# Nanobody mutations against sulfurtransferase TusB

The target is the bacterial sulfurtransferase TusB: MKILHIIRDKGHELAISTALAQATLGGQGIAQEVAILLIHDAVLTNSDTLKGLKVFALKDDVEARGVGARCNVPLLDYKGMLGLVFESDRVITW

The starting nanobody, numbered sequentially along its chain, is: QVQLQESGGGSVQAGGSLTLSCAASGYISDNRIVGWFRQAPGKENEGVAAILLKGDVTTYADSVKGRFTISRDNAKDTVYLRMNSLKPEDTAIYYCASWYLDFGIIITKRYWGQGTQVTVSS

Predicted complex (target, then binder):
């Protein structure tokens, strides 16, 4: 089961903690893949808060905010984002 | 609201071709995604192909790459799935779905059509 969280706000604690809980609890009997896509101001989120999570950021939003050199997560263009959304069984937007 | 209607399903022998159509009514935006999904008897729903209308960005499941092509009509609200080199394992009910990729607004829930049957005989 593939779960995608799309986060729009910088440092969204509830979204991050929910994604982490799902990734941590998904191991027994049922494999769960959890990913986060950061868009808008969420691309400014402190990477330390994202440890242990599979995280992507939308390239256009990173470039628009001038933080490309500071972004430590893989960047997706629109094609990559379409692929990620399309492959997910559940998409949750915060 | 968006309403979707699939058409173009039918029966074909292995190696044959079919083209499915997904006609959408309602608001049309370049931020619209249209996707094709399929469900075979006793199997889970599986994504086949999708198109983001902004820039005609496409993606395909590995199982159909090189055989299927998703496209759209510039003048109308119709998305096509051209299916070539069909195999018996492509037999399924095919559904189109639509949703929006809006960077200022939450991605909306997917709207689904009623489905069209595709049967590929060996």

All structures and binding changes described here are computational predictions, not experimental observations.

## R110M

R110M, in the nanobody's CDR3, gives a poorer predicted binder than the starting design. Arg110 only grazes the target's Val85, Phe86 and Ser88, where a helix runs into a loop, yet with methionine the complex cannot be modelled reliably. Such light contacts don't explain the loss, and the arginine stays.

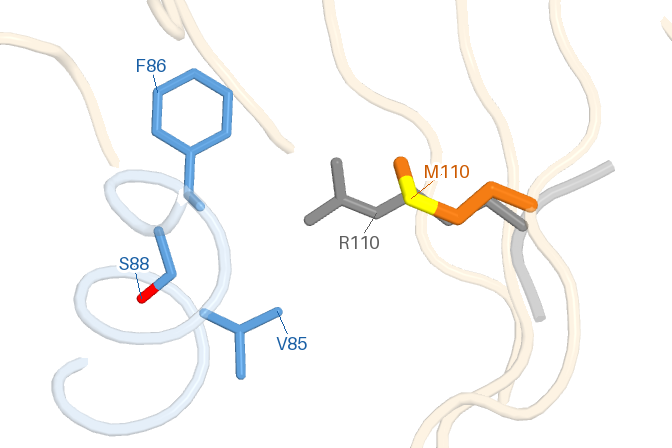
R110M beside the target's Val85, Phe86 and Ser88, with the old side chain in gray, the new one in orange and target residues in blue. In every panel, a dashed line is a polar contact in that particular model; the text follows the consensus of the predictions, so the two can differ.

## R110Y

Predicted affinity is also lower with R110Y, which is dropped. Again no dependable binding mode emerges. Both a flexible and an aromatic neutral side chain fall short of arginine, so its charge or its hydrogen-bonding geometry may matter.

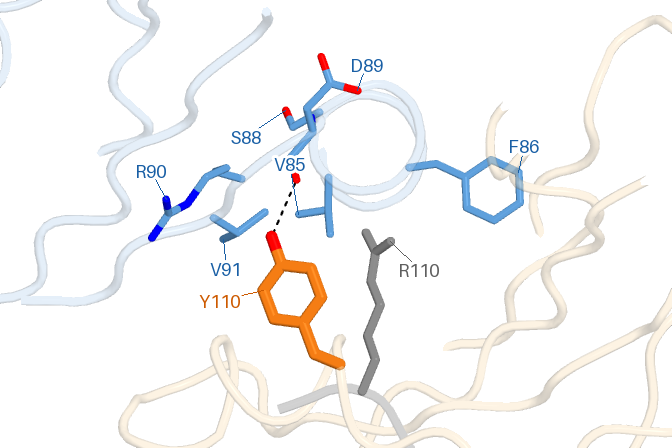
R110Y with the target's Val85, Phe86 and Ser88 through Val91.

## V57I and I106G

V57I in CDR2 with I106G in CDR3 is computed to be strongly favorable, and this mutant becomes the best design so far. Val57 packs against Lys79 on the target helix, and the longer isoleucine reaches Tyr78 as well. Ile106 rests on the target's Thr93, whereas Gly106 forms a main-chain hydrogen bond with it.

The nanobody's Thr108 also gains a main-chain bond to target Val91, and its Trp99 settles against target Phe86. Removing a bulky side chain probably lets CDR3 lie along the target's strand as in a β-sheet, though the two mutations share the credit.

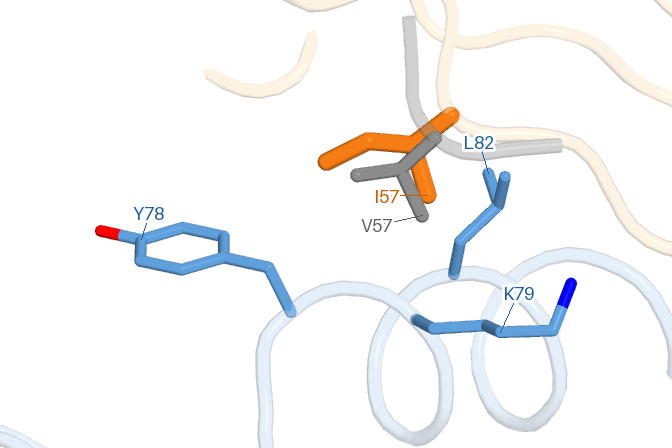
V57I next to the target's Tyr78, Lys79 and Leu82.

## G106A and I107N

Combining G106A and I107N in CDR3 is predicted to be very harmful, so neither is kept. Ala106 merely brushes the target's Thr93, without glycine's main-chain bond. Ile107 lies lightly along the target strand from Arg90 to Ile92, while asparagine makes no lasting contact. The nanobody's Trp99 and Thr59 also lose target Phe86 and Gly83, respectively. Even a methyl group at 106 may disturb the strand pairing, although the polar residue at 107 could be as much to blame.

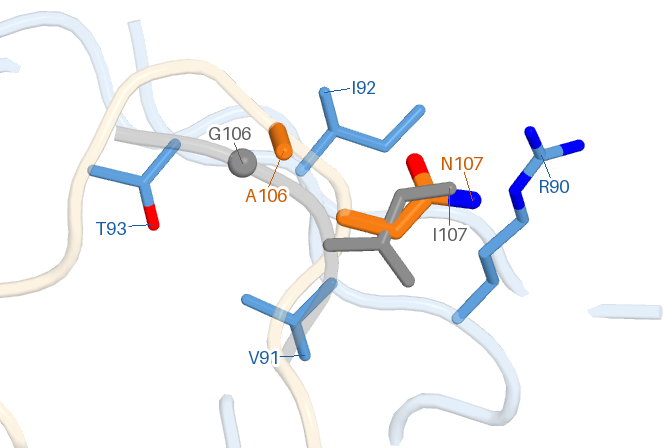
G106A and I107N along the target's Arg90 to Thr93.

## I57M, G106M and I107V

The I57M, G106M and I107V mutant is a much poorer predicted binder and is set aside. It has no credible docked structure to inspect. The mutations alter both the CDR2 side chain that covers target Tyr78 and Lys79 and the CDR3 stretch that pairs with target Thr93. The result fits a preference for glycine at 106 without isolating it.

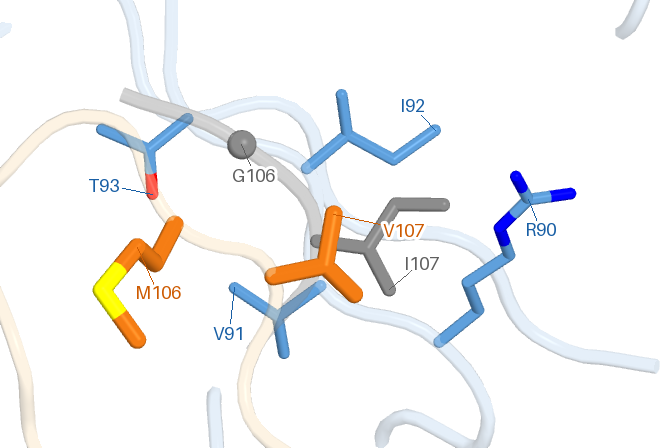
G106M and I107V by the target's Arg90 to Thr93.

## K54R, T108D and K109S

Together, K54R in CDR2 and T108D and K109S in CDR3 are predicted to be about neutral, and the best design so far is unchanged. Neither lysine has a steady target contact, but Arg54 packs against and hydrogen-bonds to the target's Tyr78. Asp108 gives up threonine's packing and main-chain bond with target Val91. Ser109 takes over that bond and adds hydrogen bonds to the Val91 backbone and to target Thr93, suggesting that CDR3 slips along the strand.

On the helix, the nanobody's Ile33 and Leu52 gain packing, while its Phe37 and Trp99 leave target Phe86. The gains and losses appear to cancel.

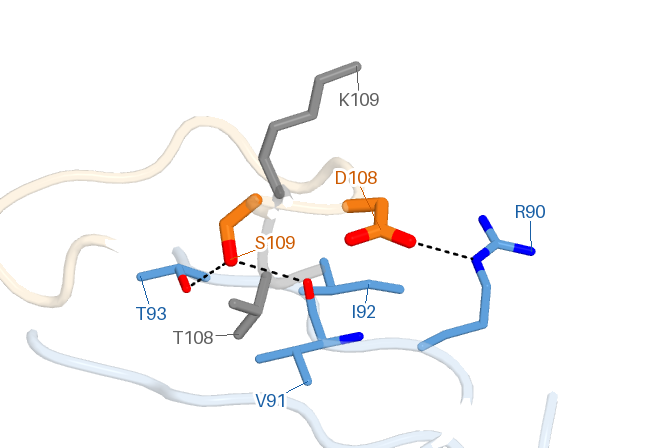
T108D and K109S with the target's Arg90 to Thr93, the old binder superimposed on the new pose.

## W99S and I105S

Predicted affinity is far lower when CDR3 carries W99S and I105S, and both are discarded. Trp99 covers Val85 and Phe86 on the target helix, but serine holds no contact there. Ile105 packs against the target's Arg8, and Ser105 hydrogen-bonds to it instead. An exposed hydrogen bond competes with water, so it plausibly repays little of the lost hydrophobic burial.

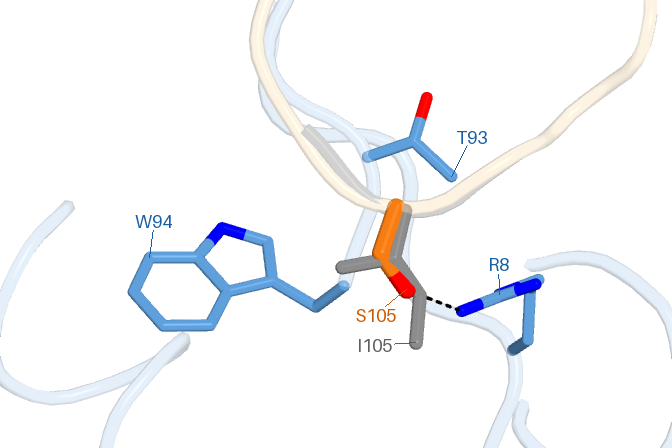
I105S near the target's Arg8, Thr93 and Trp94.

## A50S and T108Q

A50S in CDR2 plus T108Q in CDR3 is computed to be highly unfavorable and goes no further. Locally, little changes: Ser50 packs on the target's Phe86 as alanine does, and Gln108 keeps the packing and main-chain bond with target Val91. The nanobody's Thr59, however, loses target Gly83 and Phe86. A hydroxyl may be costly to bury against phenylalanine, or the strand may prefer a β-branched residue at 108, but the contacts don't settle it.

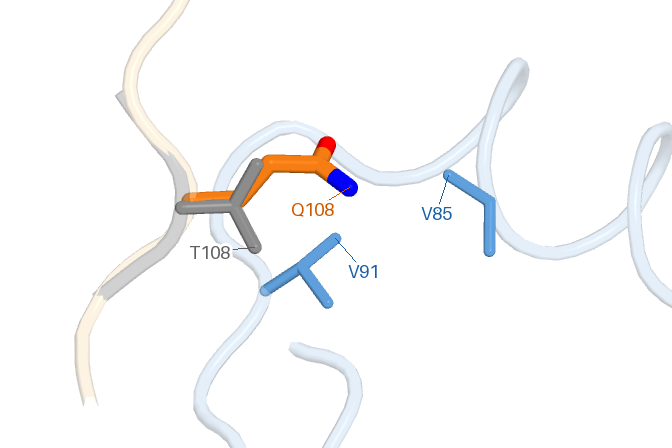
T108Q with the target's Val85 and Val91.

## T59S, F103I and I105V

The mutations T59S, F103I and I105V are predicted to be severely deleterious as a set, and none is retained. The model finds no trustworthy placement for this mutant. In the best design so far, CDR2's Thr59 sits on target Leu82, Gly83 and Phe86. In CDR3, Phe103 packs against target Ile6, Ile39 and Met81, and Ile105 against target Arg8. Each replacement is smaller, so packing may thin at several places at once.

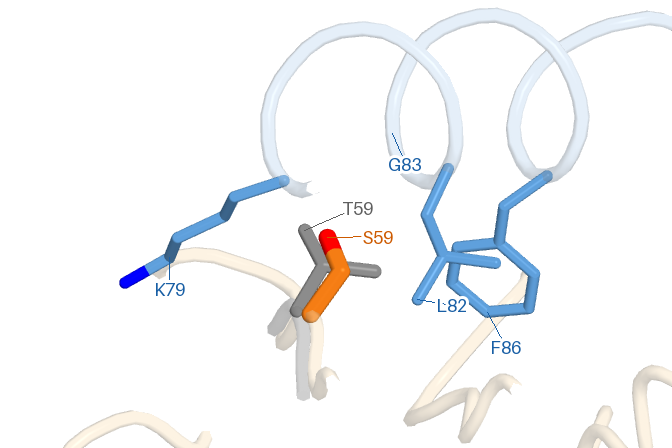
T59S facing the target's Lys79, Leu82, Gly83 and Phe86.

## I28T, K54R and F103E

With I28T, K54R and F103E, the nanobody is a better predicted binder and becomes the best design so far. Position 28, in CDR1, has no steady target contact before or after. Arg54 again packs on the target's Tyr78, which lysine does not. Glu103 abandons phenylalanine's packing on target Ile6, Ile39 and Met81, along with its backbone bond to target Arg8.

Other nanobody residues move in: Leu101 onto target Val85, Asp102 onto Ile39, and Leu52 onto Tyr78. Asp102 also has a salt bridge to target Arg8 and a hydrogen bond to His40 in this design. Glutamate may favor solvent and let CDR3 rearrange, but no single mutation can be credited.

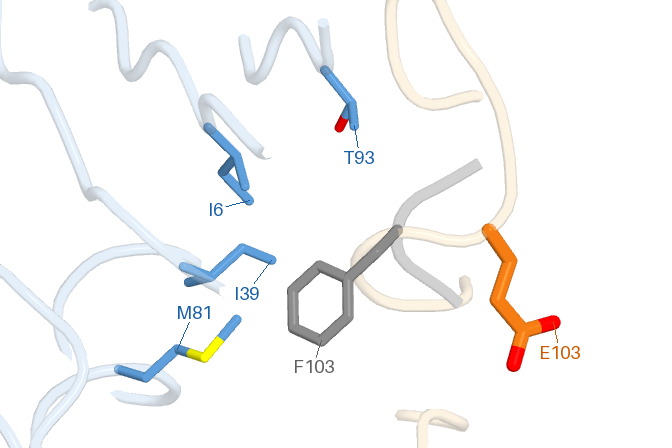
F103E with the target's Ile6, Ile39, Met81 and Thr93.

## W99L

On its own, W99L is predicted to be very harmful, so tryptophan remains. The mutant yields no reliable complex. Leucine is hydrophobic too, which suggests that the patch at target Val85 and Phe86, or the shape of CDR3 itself, needs the broad indole ring.

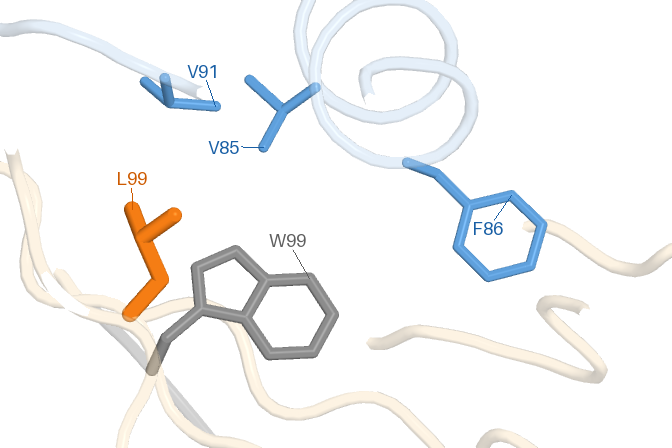
W99L beside the target's Val85, Phe86 and Val91.

## T108I

T108I is computed to be unfavorable and is not adopted. Isoleucine keeps the main-chain bond and packing with target Val91 and even reaches Thr93, while the nanobody's Ile105 gains target Trp94. But it lacks the hydroxyl with which Thr108 also bonds to the Val91 backbone, and the nanobody's Asp102 comes off target Ile39. That polar bond seems worth more than the extra packing, consistent with serine bonding to the same backbone from position 109 in the neutral mutant.

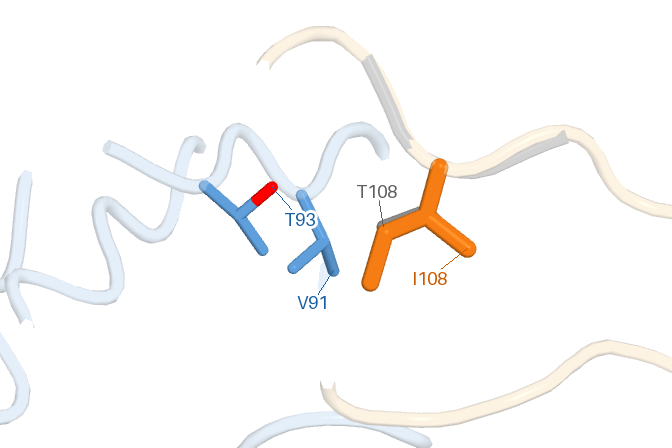
T108I against the target's Val91 and Thr93.

## I105M

I105M leaves predicted affinity essentially unchanged, and isoleucine is kept. In the present arrangement of CDR3, both side chains only skim the target's Arg8, Thr93 and Trp94. Such a peripheral position probably has room for either shape.

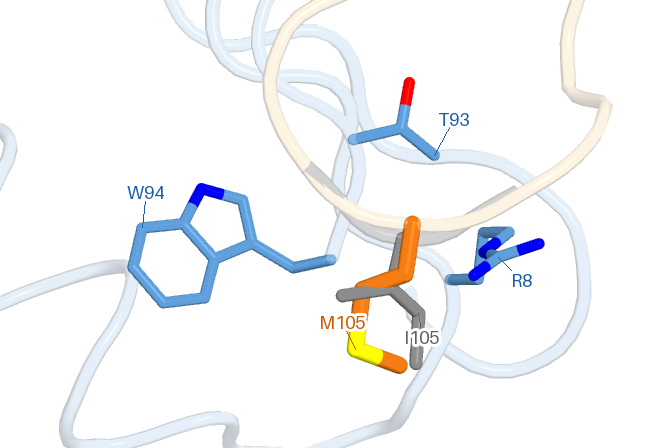
I105M near the target's Arg8, Thr93 and Trp94.

## L101Y and I105L

Pairing L101Y with I105L in CDR3 makes a far poorer predicted binder, which is dropped. No convincing pose is found. Leu101 normally nestles against Met81 and Val85 on the target helix, where a rigid, polar-tipped tyrosine may not fit. Since position 105 tolerates methionine, the tyrosine is the likelier cause, though it is not tested alone.

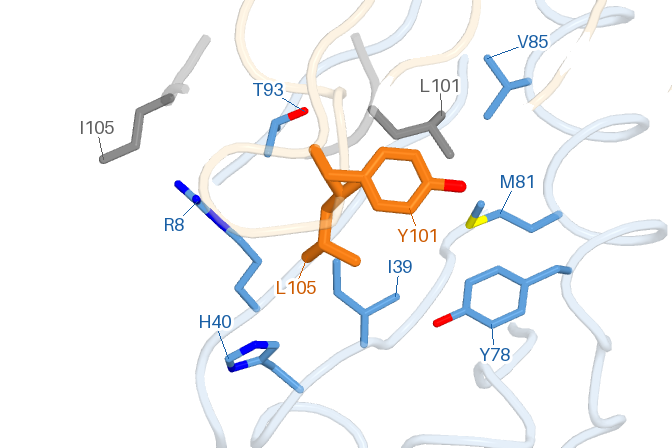
L101Y and I105L among target residues including Arg8, Met81, Val85 and Thr93.

## W99R, D102E and I105G

Predicted affinity falls steeply for the CDR3 mutant W99R, D102E and I105G, and it is not carried forward. Arg99 leaves tryptophan's patch on target Val85 and Phe86 to pack on Val91 and bond to the Ser88 backbone. Glu102 keeps the negative charge but none of aspartate's contacts with target Arg8, Ile39 and His40, so side-chain length may matter. Gly105 stays marginal.

The nanobody's Ile33 gains target Val85 and Phe86, but its Leu52 and Arg54 lose Tyr78 and its Thr59 loses Phe86. The disturbance thus appears to spread to CDR2.

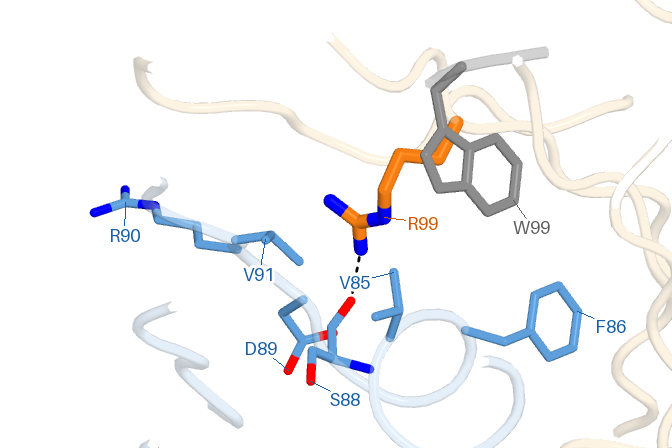
W99R with the target's Val85, Phe86 and Ser88 through Val91.

## Y100D

Y100D, also in CDR3, is predicted to be strongly deleterious, and tyrosine stays. Neither residue has a steady target contact, so direct interactions don't account for this. The nanobody's Asp102 loses target Ile39 and its Arg110 loses a bond to the target's Val85 backbone, while Ile33, Arg54 and Ile105 make gains. Tyr100 may support the loop's conformation, or a new charge near Asp102 and Glu103 may distort it.

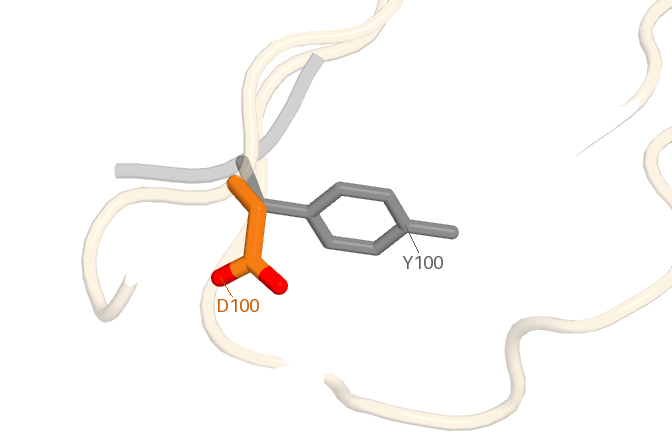
Y100D, with no target residue close enough to be drawn.

## L101V

L101V is predicted to be beneficial, making this mutant the best design so far. Valine gives up leucine's contact with target Met81 but keeps Val85, and the neighboring Asp102 now packs against target His40. The shorter side chain may let CDR3 seat its aspartate more snugly, which also fits the poor result for the mutant containing Tyr101.

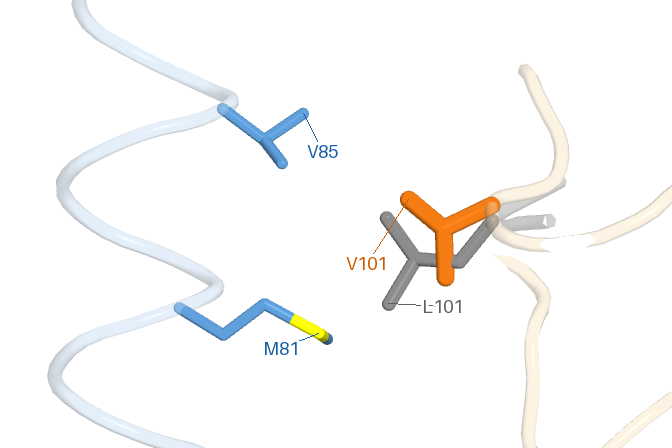
L101V against the target's Met81 and Val85.

## L52G and D102R

L52G in CDR2 with D102R in CDR3 is computed to be very unfavorable, and both are rejected. The complex can no longer be placed with confidence. Glycine removes the side chain that packs on target Tyr78 and Leu82, while arginine puts a positive charge where aspartate pairs with target Arg8. Either could be enough.

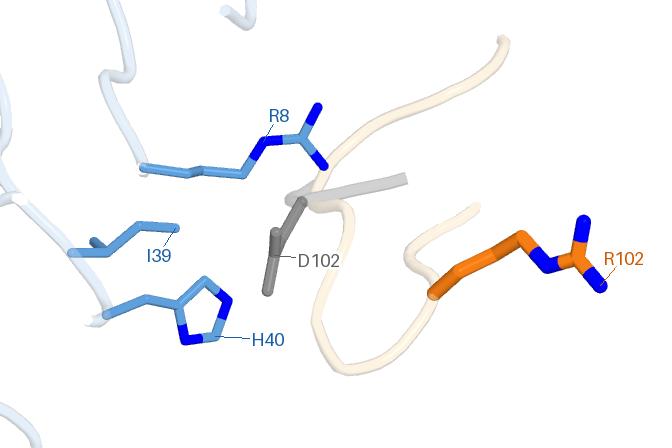
D102R by the target's Arg8, Ile39 and His40, with the mutant superimposed on the earlier design's pose.

## I57P

Predicted affinity is lower with I57P, so isoleucine is retained. Proline still packs on the target's Tyr78 and Lys79. Farther away, the nanobody's Val101 gains target Met81 and its Asp102 loses packing on His40. The local contacts don't explain the result, but proline's constrained backbone and missing amide hydrogen may strain CDR2.

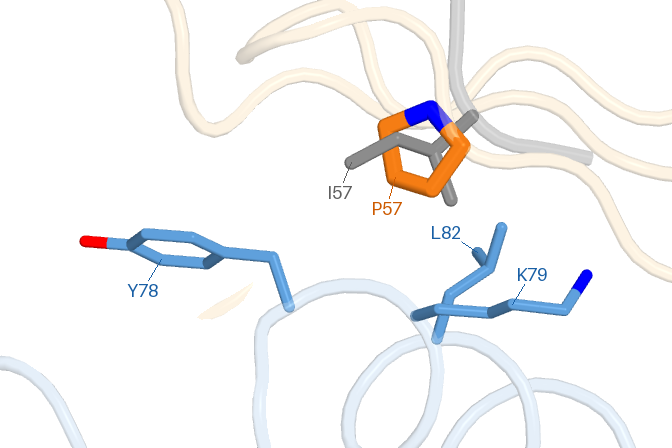
I57P next to the target's Tyr78, Lys79 and Leu82.

## The final design

The best design overall carries I28T, K54R, V57I, L101V, F103E and I106G. It is a far better predicted binder than the start, with a confidently modelled interface.

Its sequence is: QVQLQESGGGSVQAGGSLTLSCAASGYTSDNRIVGWFRQAPGKENEGVAAILLRGDITTYADSVKGRFTISRDNAKDTVYLRMNSLKPEDTAIYYCASWYVDEGIGITKRYWGQGTQVTVSS

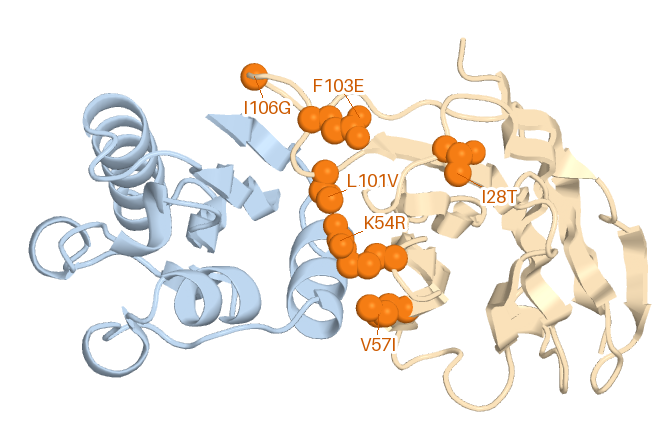
The final complex, with TusB in pale blue, the nanobody in pale orange and side chains that differ from the start as orange spheres.

## What TusB wants from a binder

On the target helix, the predictions favor close, mostly hydrophobic packing. The nanobody's Leu52, Arg54 and Ile57 surround Tyr78, and its Thr58 backbone bonds to Lys79. Its Ile33, Phe37, Ala50 and Thr59 cover Leu82, Val85 and Phe86 between them. Against target Val85, the preference is for a large aromatic at 99 and a compact aliphatic at 101.

Along the target strand, the predictions favor main-chain pairing, with nanobody Gly106 opposite Thr93 and Thr108 opposite Val91, where its hydroxyl adds a bond. Nanobody Ile107 packs on target Arg90, and Arg110 bonds to the target's Ser88 backbone. At the target loops bearing Arg8, Ile39 and His40, the favored partner is a short acidic side chain, Asp102.

The computed results argue against replacing the nanobody's Trp99 or Arg110, putting proline at 57, or swapping Thr108 for isoleucine. Side chains at 106, bulk at 101, and a longer or positive residue at 102 also look unfavorable, though that evidence comes mostly from combined mutations. Tyr100 is worth keeping too, as it matters to predicted binding without steadily touching the target.